# Side-chain swaps in a minibinder against a putative tRNA methyltransferase

The target was a bacterial putative tRNA (cytidine(34)-2'-O)-methyltransferase: MPLNIVLVEPEIPQNTGNIVRTCAATGSRLHLVRPLGFSVEDKYLKRSGLDYWNLVDITYYDSFDELREKYKDGLFYYATTKAKKTHSDVEYKDNTFIVFGKETKGLPESLLNANKEYCIRIPMVDIEAARSLNLANSVSIVVYEGLRQLKYPNMR

The starting design was a 64-residue minibinder: SKELENEIIDQYDYIEQQIEYIISMVEDPDSGITLEDLEQLLRALAEMIEYYIALLKQYEEENQ

Computed backbone of the complex, before any changes:
């Protein structure tokens, strides 16, 4: 049922915070691959207020390989501006994983090259100023395409 | 309010952590950080600071 969002080495805490909010609203699981550019665990445990962290199933990993081994049989898509297929050209199923890279450099080239058939891109106008989107915005766009295909399960 | 006070504390912590992260990337010769990367991180930090200032102004209004 749920989608799985993977952030590999996210650097900017506001983006991750906004993504947690999206996961809470959509029933998606969040997977964070270290190192992070910030610390969230102590704050999360100590200040449980209106922060959406409490509502989301968040798992931490010391490497992407650790996550990939845990979910060997999973369906994984890799977000990159270099993909041939758009985010809507692929089929999303229950428990699909969507992998996003760090804000500065995206996903490692070795990971993208090993998974070319599963790379996806958000279509954008072909101008220099529109070469990439904010990480949190990118996550929301792809998650809602996956949800649209799954017909918004348990959502109104 | 208590929620606003907590948010101010959290936002201050995020700003401090982001500053430390940027410094660590600049000081590490193996980080591979470019001027473009640094600009992106600094612009995000500026947005975090503007939000923090807005929270402080809201707090001042609540306590007049």
């Amino acid at each position: 049922m749920p989608l799985n969002i993977v952030l590999v080495e996210p650097e900017i805490p506001q983006n991750t915070g906004n993504i947690v909010r999206t996961c809470a609203a959509t029933g998606s699981r969040l997977h964070l691959v270290r190192p992070l550019g910030f610390s969230v665990e102590d704050k999360y445990l100590k200040r449980s207020g209106l922060d959406y962290w409490n509502l989301v199933d968040i798992t931490y990993y010391d490497s992407f390989d650790e996550l990939r081994e845990k979910y060997k049989d999973g369906l994984f898509y890799y977000a990159t501006t270099k993909a041939k297929k758009t985010h809507s050209d692929v089929e999303y199923k229950d428990n699909t994983f969507i992998v996003f890279g760090k804000e500065t450099k995206g996903l490692p080239e070795s990971l993208l090259n090993a998974n070319k058939e599963y790379c996806i891109r958000i279509p954008m106008v072909d101008i220099e100023a529109a070469r990439s989107l904010n990480l949190a915005n990118s996550v929301s766009i792809v998650v809602y395409e996956g949800l649209r295909q799954l017909k918004y399960p348990n959502m109104r | 309010s208590k929620e606003l006070e907590n948010e101010i504390i959290d936002q201050y912590d995020y700003i401090e952590q982001q500053i430390e992260y940027i410094i660590s990337m600049v000081e590490d010769p193996d980080s591979g950080i470019t001027l473009e990367d640094l600009e992106q991180l600094l612009r995000a930090l500026a947005e975090m600071i503007e939000y923090y200032i807005a929270l402080l102004k809201q707090y001042e209004e609540e306590n007049q």

The site combined loops and helical segments of the target. In the starting complex, binder helix 1 ran from target R47 and K43 toward target S39, G37, P13 and E11. Binder helix 2 lay against target I12 and the target loop bearing E103, T104 and K105.

All structures and binding outcomes described here were computed, not measured. Each variant was made from, and compared with, the best design up to that point, called the baseline.

## 1. Q18I+S31T

Binder Q18, in helix 1, hydrogen-bonded to the backbone of target E11, while binder S31, in a loop, grazed target K105. Our model suggested that Q18I+S31T hindered recognition of the target. The variant could not be placed reliably and was dropped. Isoleucine's side chain cannot form a hydrogen bond, a possible cause, but the two swaps were not separated.

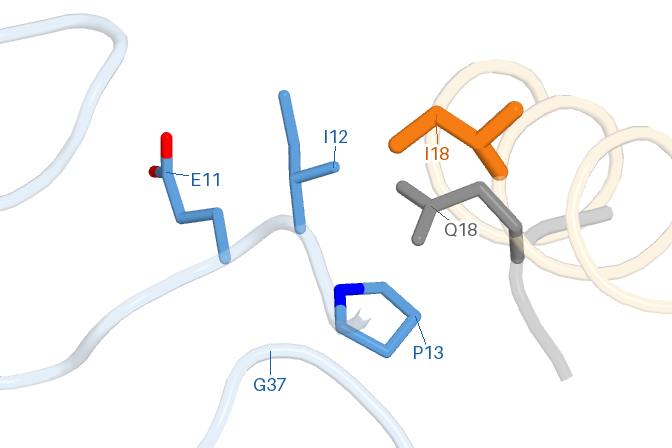
Q18I is shown with the old side chain in gray, the new one in orange, and target E11, I12, P13 and G37 in blue. Here and below, any dashes link polar atoms that lie close in one sampled model; the text follows the consensus of the predictions, so the two can differ.

## 2. I9M

Binder I9, in helix 1, rested against target R47. I9M made predicted binding essentially no different, and was not kept. Methionine only brushed the arginine, and binder D13 lost its packing and salt bridge with target K43, suggesting that these contacts contributed little.

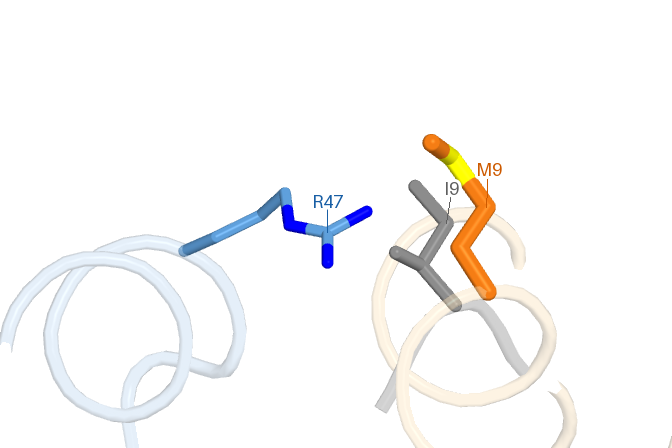
I9M is shown beside target R47.

## 3. D10E

Binder D10, in helix 1, formed a salt bridge with target R47. The D10E variant was predicted to be a stronger binder than the baseline, and replaced it.

Glutamate paired with target R21 instead. Binder Q11 gained a hydrogen bond to target Q14, binder Y14 packed against that same glutamine, and binder Q17 met target F38. Meanwhile, binder D13 let go of target K43, and binder Q18 lost its bond to target E11. The extra methylene probably let the carboxylate reach a different arginine and helped helix 1 settle more favorably.

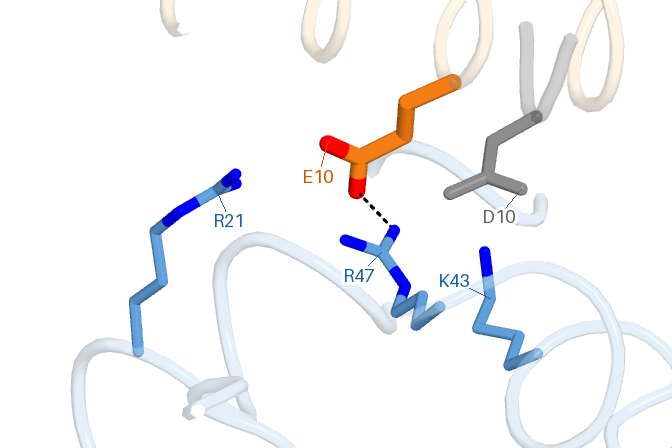
D10E is shown with target R21, K43 and R47.

## 4. D13L+D37E

Binder D13, in helix 1, now had no stable partner, whereas binder D37, in helix 2, lay against target T104 and K105 and formed a salt bridge with the lysine. D13L+D37E was computed to be roughly neutral for binding, and the baseline stayed.

The leucine reached target Y44, the glutamate preserved the contacts of the aspartate it replaced, and binder Q40 gained packing against target T104. Either the added contacts were worth little or the swaps offset each other.

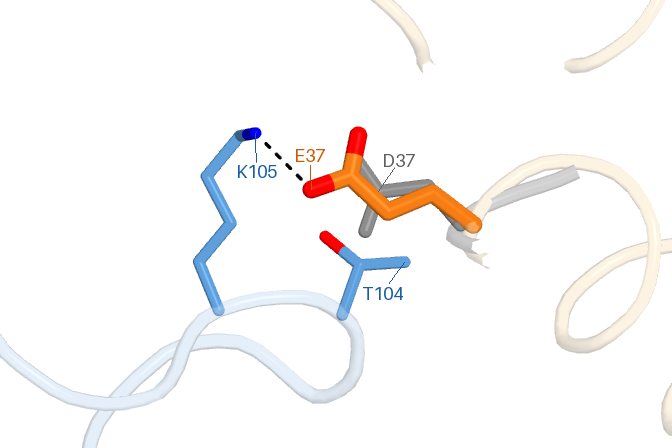
D37E is shown with target T104 and K105.

## 5. Q18K

Binder Q18 made only glancing contact with target E11, I12 and P13. With Q18K, predicted binding weakened sharply. No dependable complex emerged, and the swap was discarded. Despite the nearby glutamate, a charged amine may have been costly to bury beside isoleucine and proline. Together with variant 1, this suggested a preference for a neutral, polar side chain here.

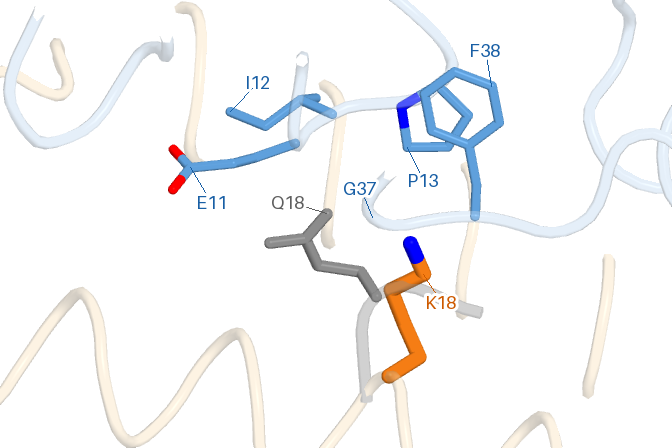
Q18K is shown among target E11, I12, P13, G37 and F38.

## 6. E10D+D13F

Binder E10 held the salt bridge to target R21, and binder D13 had no lasting contact. Modelling indicated that E10D+D13F impaired recognition of the target, so the pair was set aside.

The aspartate returned to target R47, the phenylalanine lay against target Y44 and R47, and binder M48 lost contact with target I12. Giving up the bridge to target R21 was a plausible cause, although the phenylalanine's own effect was not isolated.

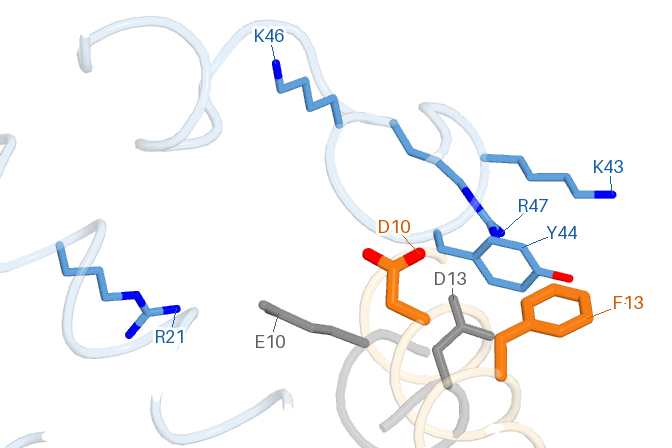
E10D+D13F is shown with target R21, K43, Y44, K46 and R47.

## 7. E10D+Q17M

Binder E10 paired with target R21. Farther along helix 1, binder Q17 touched target F38 and hydrogen-bonded to the backbone of target S39. E10D+Q17M made modelled binding weaker and was not retained.

The aspartate again switched to target R47. Methionine contacted target P13, F38, V40 and K43 but gave up the hydrogen bond. Broader packing apparently did not compensate for the altered polar contacts.

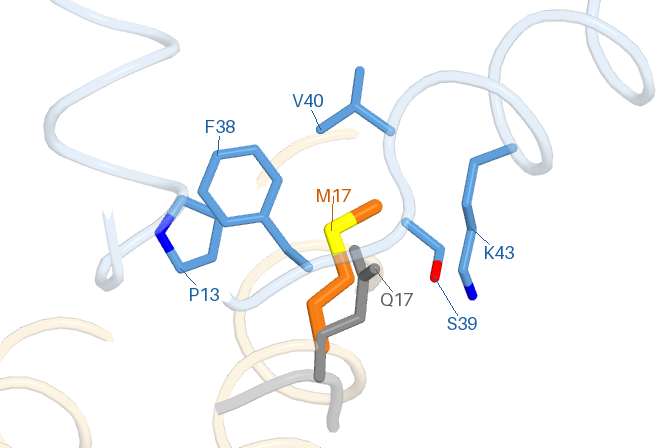
Q17M is shown with target P13, F38, S39, V40 and K43.

## 8. E61A

Binder E61, near the end of helix 2, had no persistent contact with the target. The E61A variant was predicted to bind more weakly than the baseline and was dropped. Alanine made no stable contact either, so the interface contacts did not explain the result.

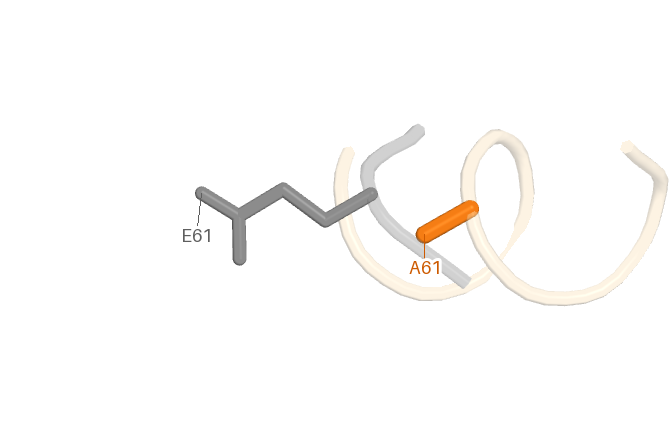
E61A is shown with no target residue close enough to draw.

## 9. Q11N

Binder Q11, in helix 1, hydrogen-bonded to target Q14. Q11N was unfavorable for predicted binding, leaving the baseline unchanged. Asparagine only skimmed target Q14, although binder E10 gained packing against target S48. The amide, on a side chain one methylene shorter, probably could no longer span the gap.

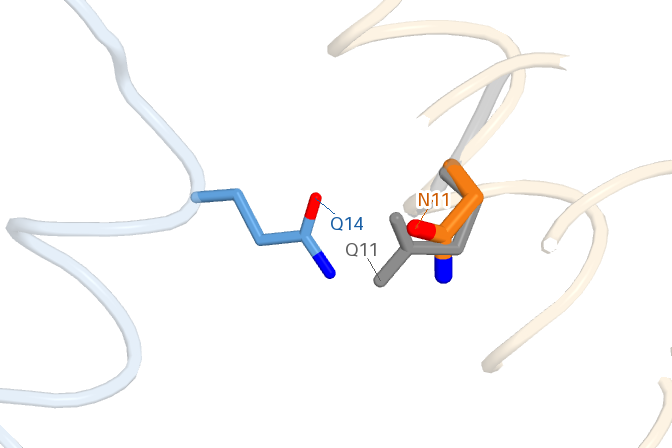
Q11N is shown beside target Q14.

## 10. E10R+L41V

Binder E10 bridged to target R21, and binder L41, in helix 2, sat against target I12 and T104. With E10R+L41V, computed binding fell steeply. The variant had no reliable bound arrangement and was discarded. Arginine would face another positive charge, and the shorter valine could loosen the packing, so either swap or both may have been responsible.

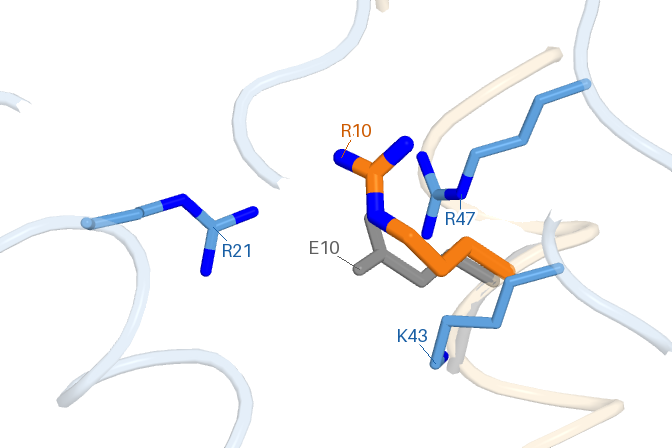
E10R is laid onto the baseline pose, with target R21, K43 and R47.

## 11. Q40I

Binder Q40, in helix 2, hydrogen-bonded to the backbone of target E103. Our model suggested that Q40I enhanced recognition of the target, and the swap joined D10E in the baseline.

Isoleucine lost the hydrogen bond and only lightly touched target E103 and T104, so the contacts offered no clear explanation. A less flexible, nonpolar side chain may have been cheaper to shield from water beside this loop.

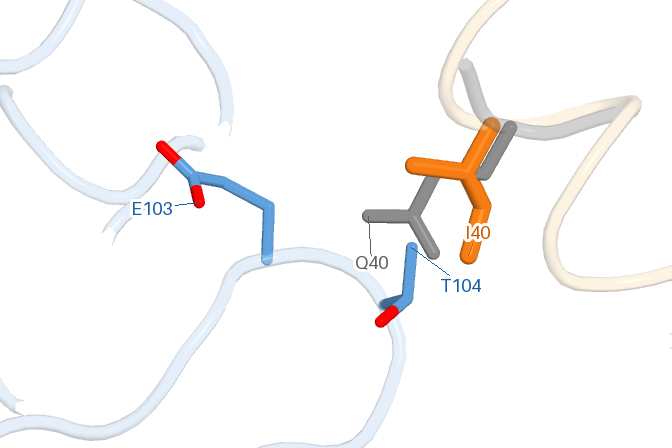
Q40I is shown with target E103 and T104.

## 12. I9T+D13F

Neither binder I9 nor binder D13 engaged the target consistently in this baseline. I9T+D13F was predicted to be favorable for binding, and both swaps were carried forward.

Threonine met target S48, and phenylalanine nestled against target Y44, S48 and L50. Binder Y14 also reached target L50, while binder E7 lost a salt bridge to target R21. Covering this partly hydrophobic patch probably outweighed that loss, though neither swap could be credited alone. D13F had also appeared in variant 6, alongside E10D, so its value may have depended on its neighbors.

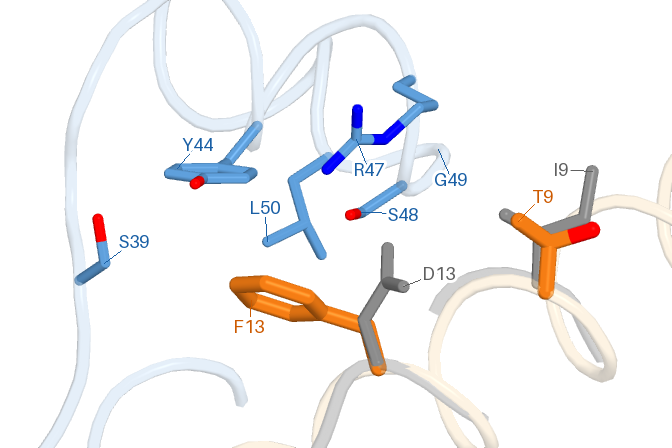
I9T+D13F is shown with target S39, Y44, R47, S48, G49 and L50.

## 13. L41E

Binder L41 was in contact with target I12 and T104. L41E made expected binding far weaker. The binder could not be positioned with confidence, and the swap was rejected. A carboxylate pressed against isoleucine would shed water without gaining a countercharge, which likely explained the preference for leucine.

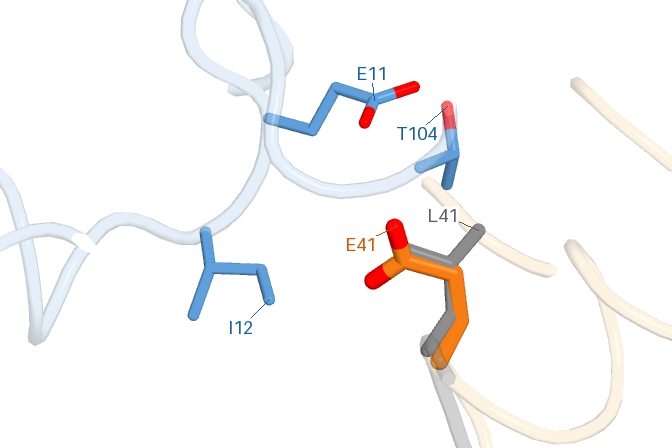
L41E is laid onto the baseline pose, with target E11, I12 and T104.

## 14. E10S+Y51E

By now binder E10 bridged to target R21, lay against target L50 and Y52, hydrogen-bonded to that tyrosine, and shared a backbone-to-backbone hydrogen bond with target S48. Binder Y51, in helix 2, just reached target Q14. The E10S+Y51E variant was predicted to be a much weaker binder than the baseline.

It gave no trustworthy complex and was dropped. Serine has neither the charge nor the reach of glutamate, making E10S the likelier cause, although this variant did not separate the swaps.

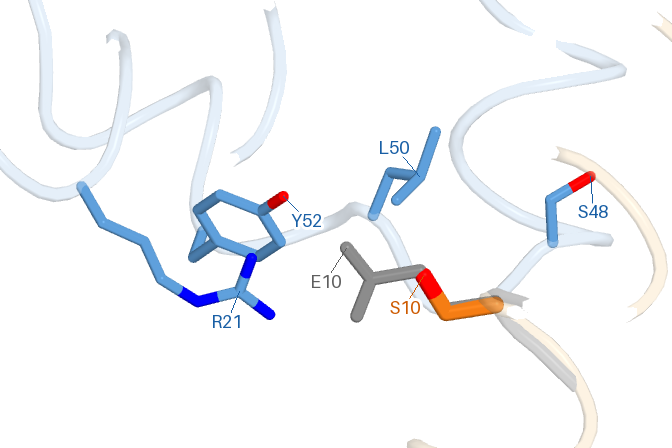
E10S is laid onto the baseline pose, with target R21, S48, L50 and Y52.

## 15. F13I+A44E

Binder F13 covered target Y44, S48 and L50, and binder A44, in helix 2, touched target I12. F13I+A44E was unfavorable for modelled binding and was not adopted.

The new isoleucine contacted target R47 instead, the glutamate stayed against target I12, and binder E16 gained a salt bridge to target R47. Losing the ring's packing, placing a charge against a hydrophobic residue, or both, could have outweighed that bridge.

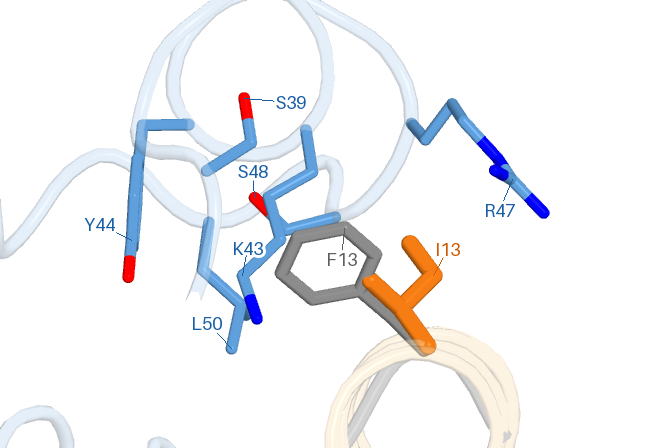
F13I is shown with target S39, K43, Y44, R47, S48 and L50.

## 16. I40P+Y51W

Binder I40 now leaned on target T104, and binder Y51 grazed target Q14. With I40P+Y51W, predicted binding weakened, and the baseline stood.

Proline kept the contact with target T104, tryptophan found no steady partner, and binder E10 lost its packing against target Y52. Proline lacks a backbone amide hydrogen and may have distorted helix 2, but a cost from tryptophan could not be excluded.

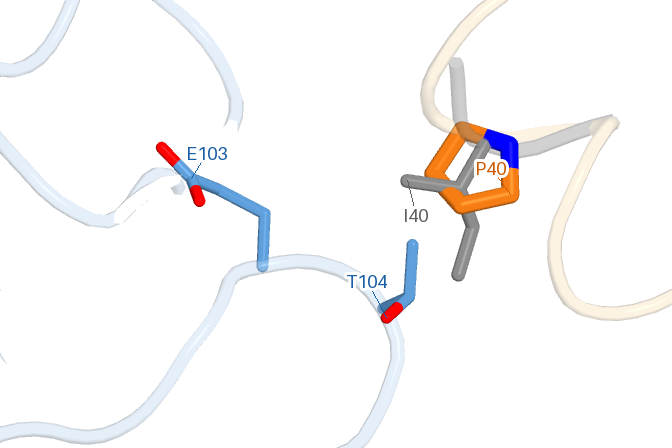
I40P is shown with target E103 and T104.

## 17. F13Y+Y51E

Binder F13 rested on target Y44, S48 and L50, while binder Y51 made marginal contact with target Q14. Modelling suggested that F13Y+Y51E improved recognition of the target, and both swaps were kept.

The new tyrosine no longer packed against target Y44, but retained target S48 and L50 and hydrogen-bonded to the backbone of target S39. The glutamate hydrogen-bonded to target Q14. Either bond could have supplied the gain. The presence of Y51E here also pointed toward E10S as the main liability in variant 14.

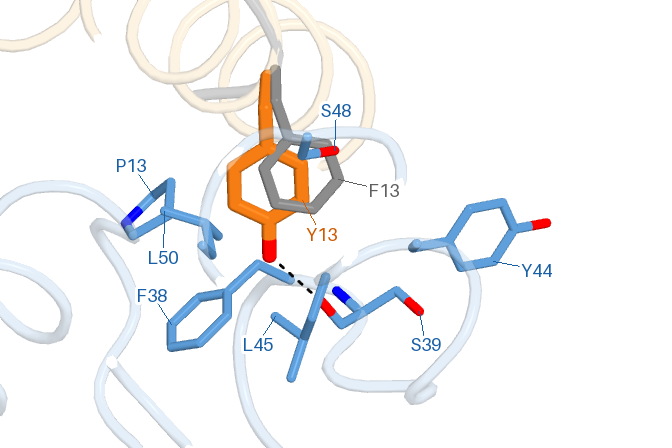
F13Y is shown with target P13, F38, S39, Y44, L45, S48 and L50.

## Final design

The best design overall was variant 17, carrying I9T+D10E+D13Y+Q40I+Y51E relative to the start. It was predicted to bind far better than the starting design, and its interface was modelled with confidence.

Its sequence was: SKELENEITEQYYYIEQQIEYIISMVEDPDSGITLEDLEILLRALAEMIEEYIALLKQYEEENQ

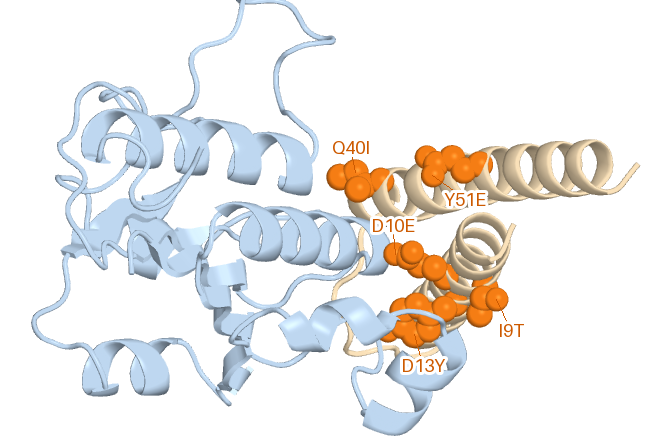
The whole final complex is shown with the target in pale blue, the binder in pale orange, and side chains that differ from the start as orange spheres.

## What the predictions favored

On binder helix 1, the predictions favored glutamate at position 10, long enough to reach target R21 and Y52, and glutamine at 11 for target Q14. Glutamine was also retained at 17, bonding to the backbone of target S39, and at 18, beside target I12. Threonine at 9 and tyrosine at 13 suited the patch around target S48 and L50, though both arrived in paired swaps. Binder Y14 and Y21 supplied packing and hydrogen bonds but were never varied.

On binder helix 2, the favored face was nonpolar, with I40, L41 and A44 covering target T104 and I12. Acidic residues flanked it, at binder position 37 for target K105 and 51 for target Q14.

The clearest things to avoid were charges near target I12, namely lysine at binder position 18 and glutamate at 41, and a shorter amide at 11. Alanine at 61 was also disfavored, for unclear reasons. Paired swaps further argued against proline at 40, glutamate at 44, and a shorter, uncharged or positive side chain at 10.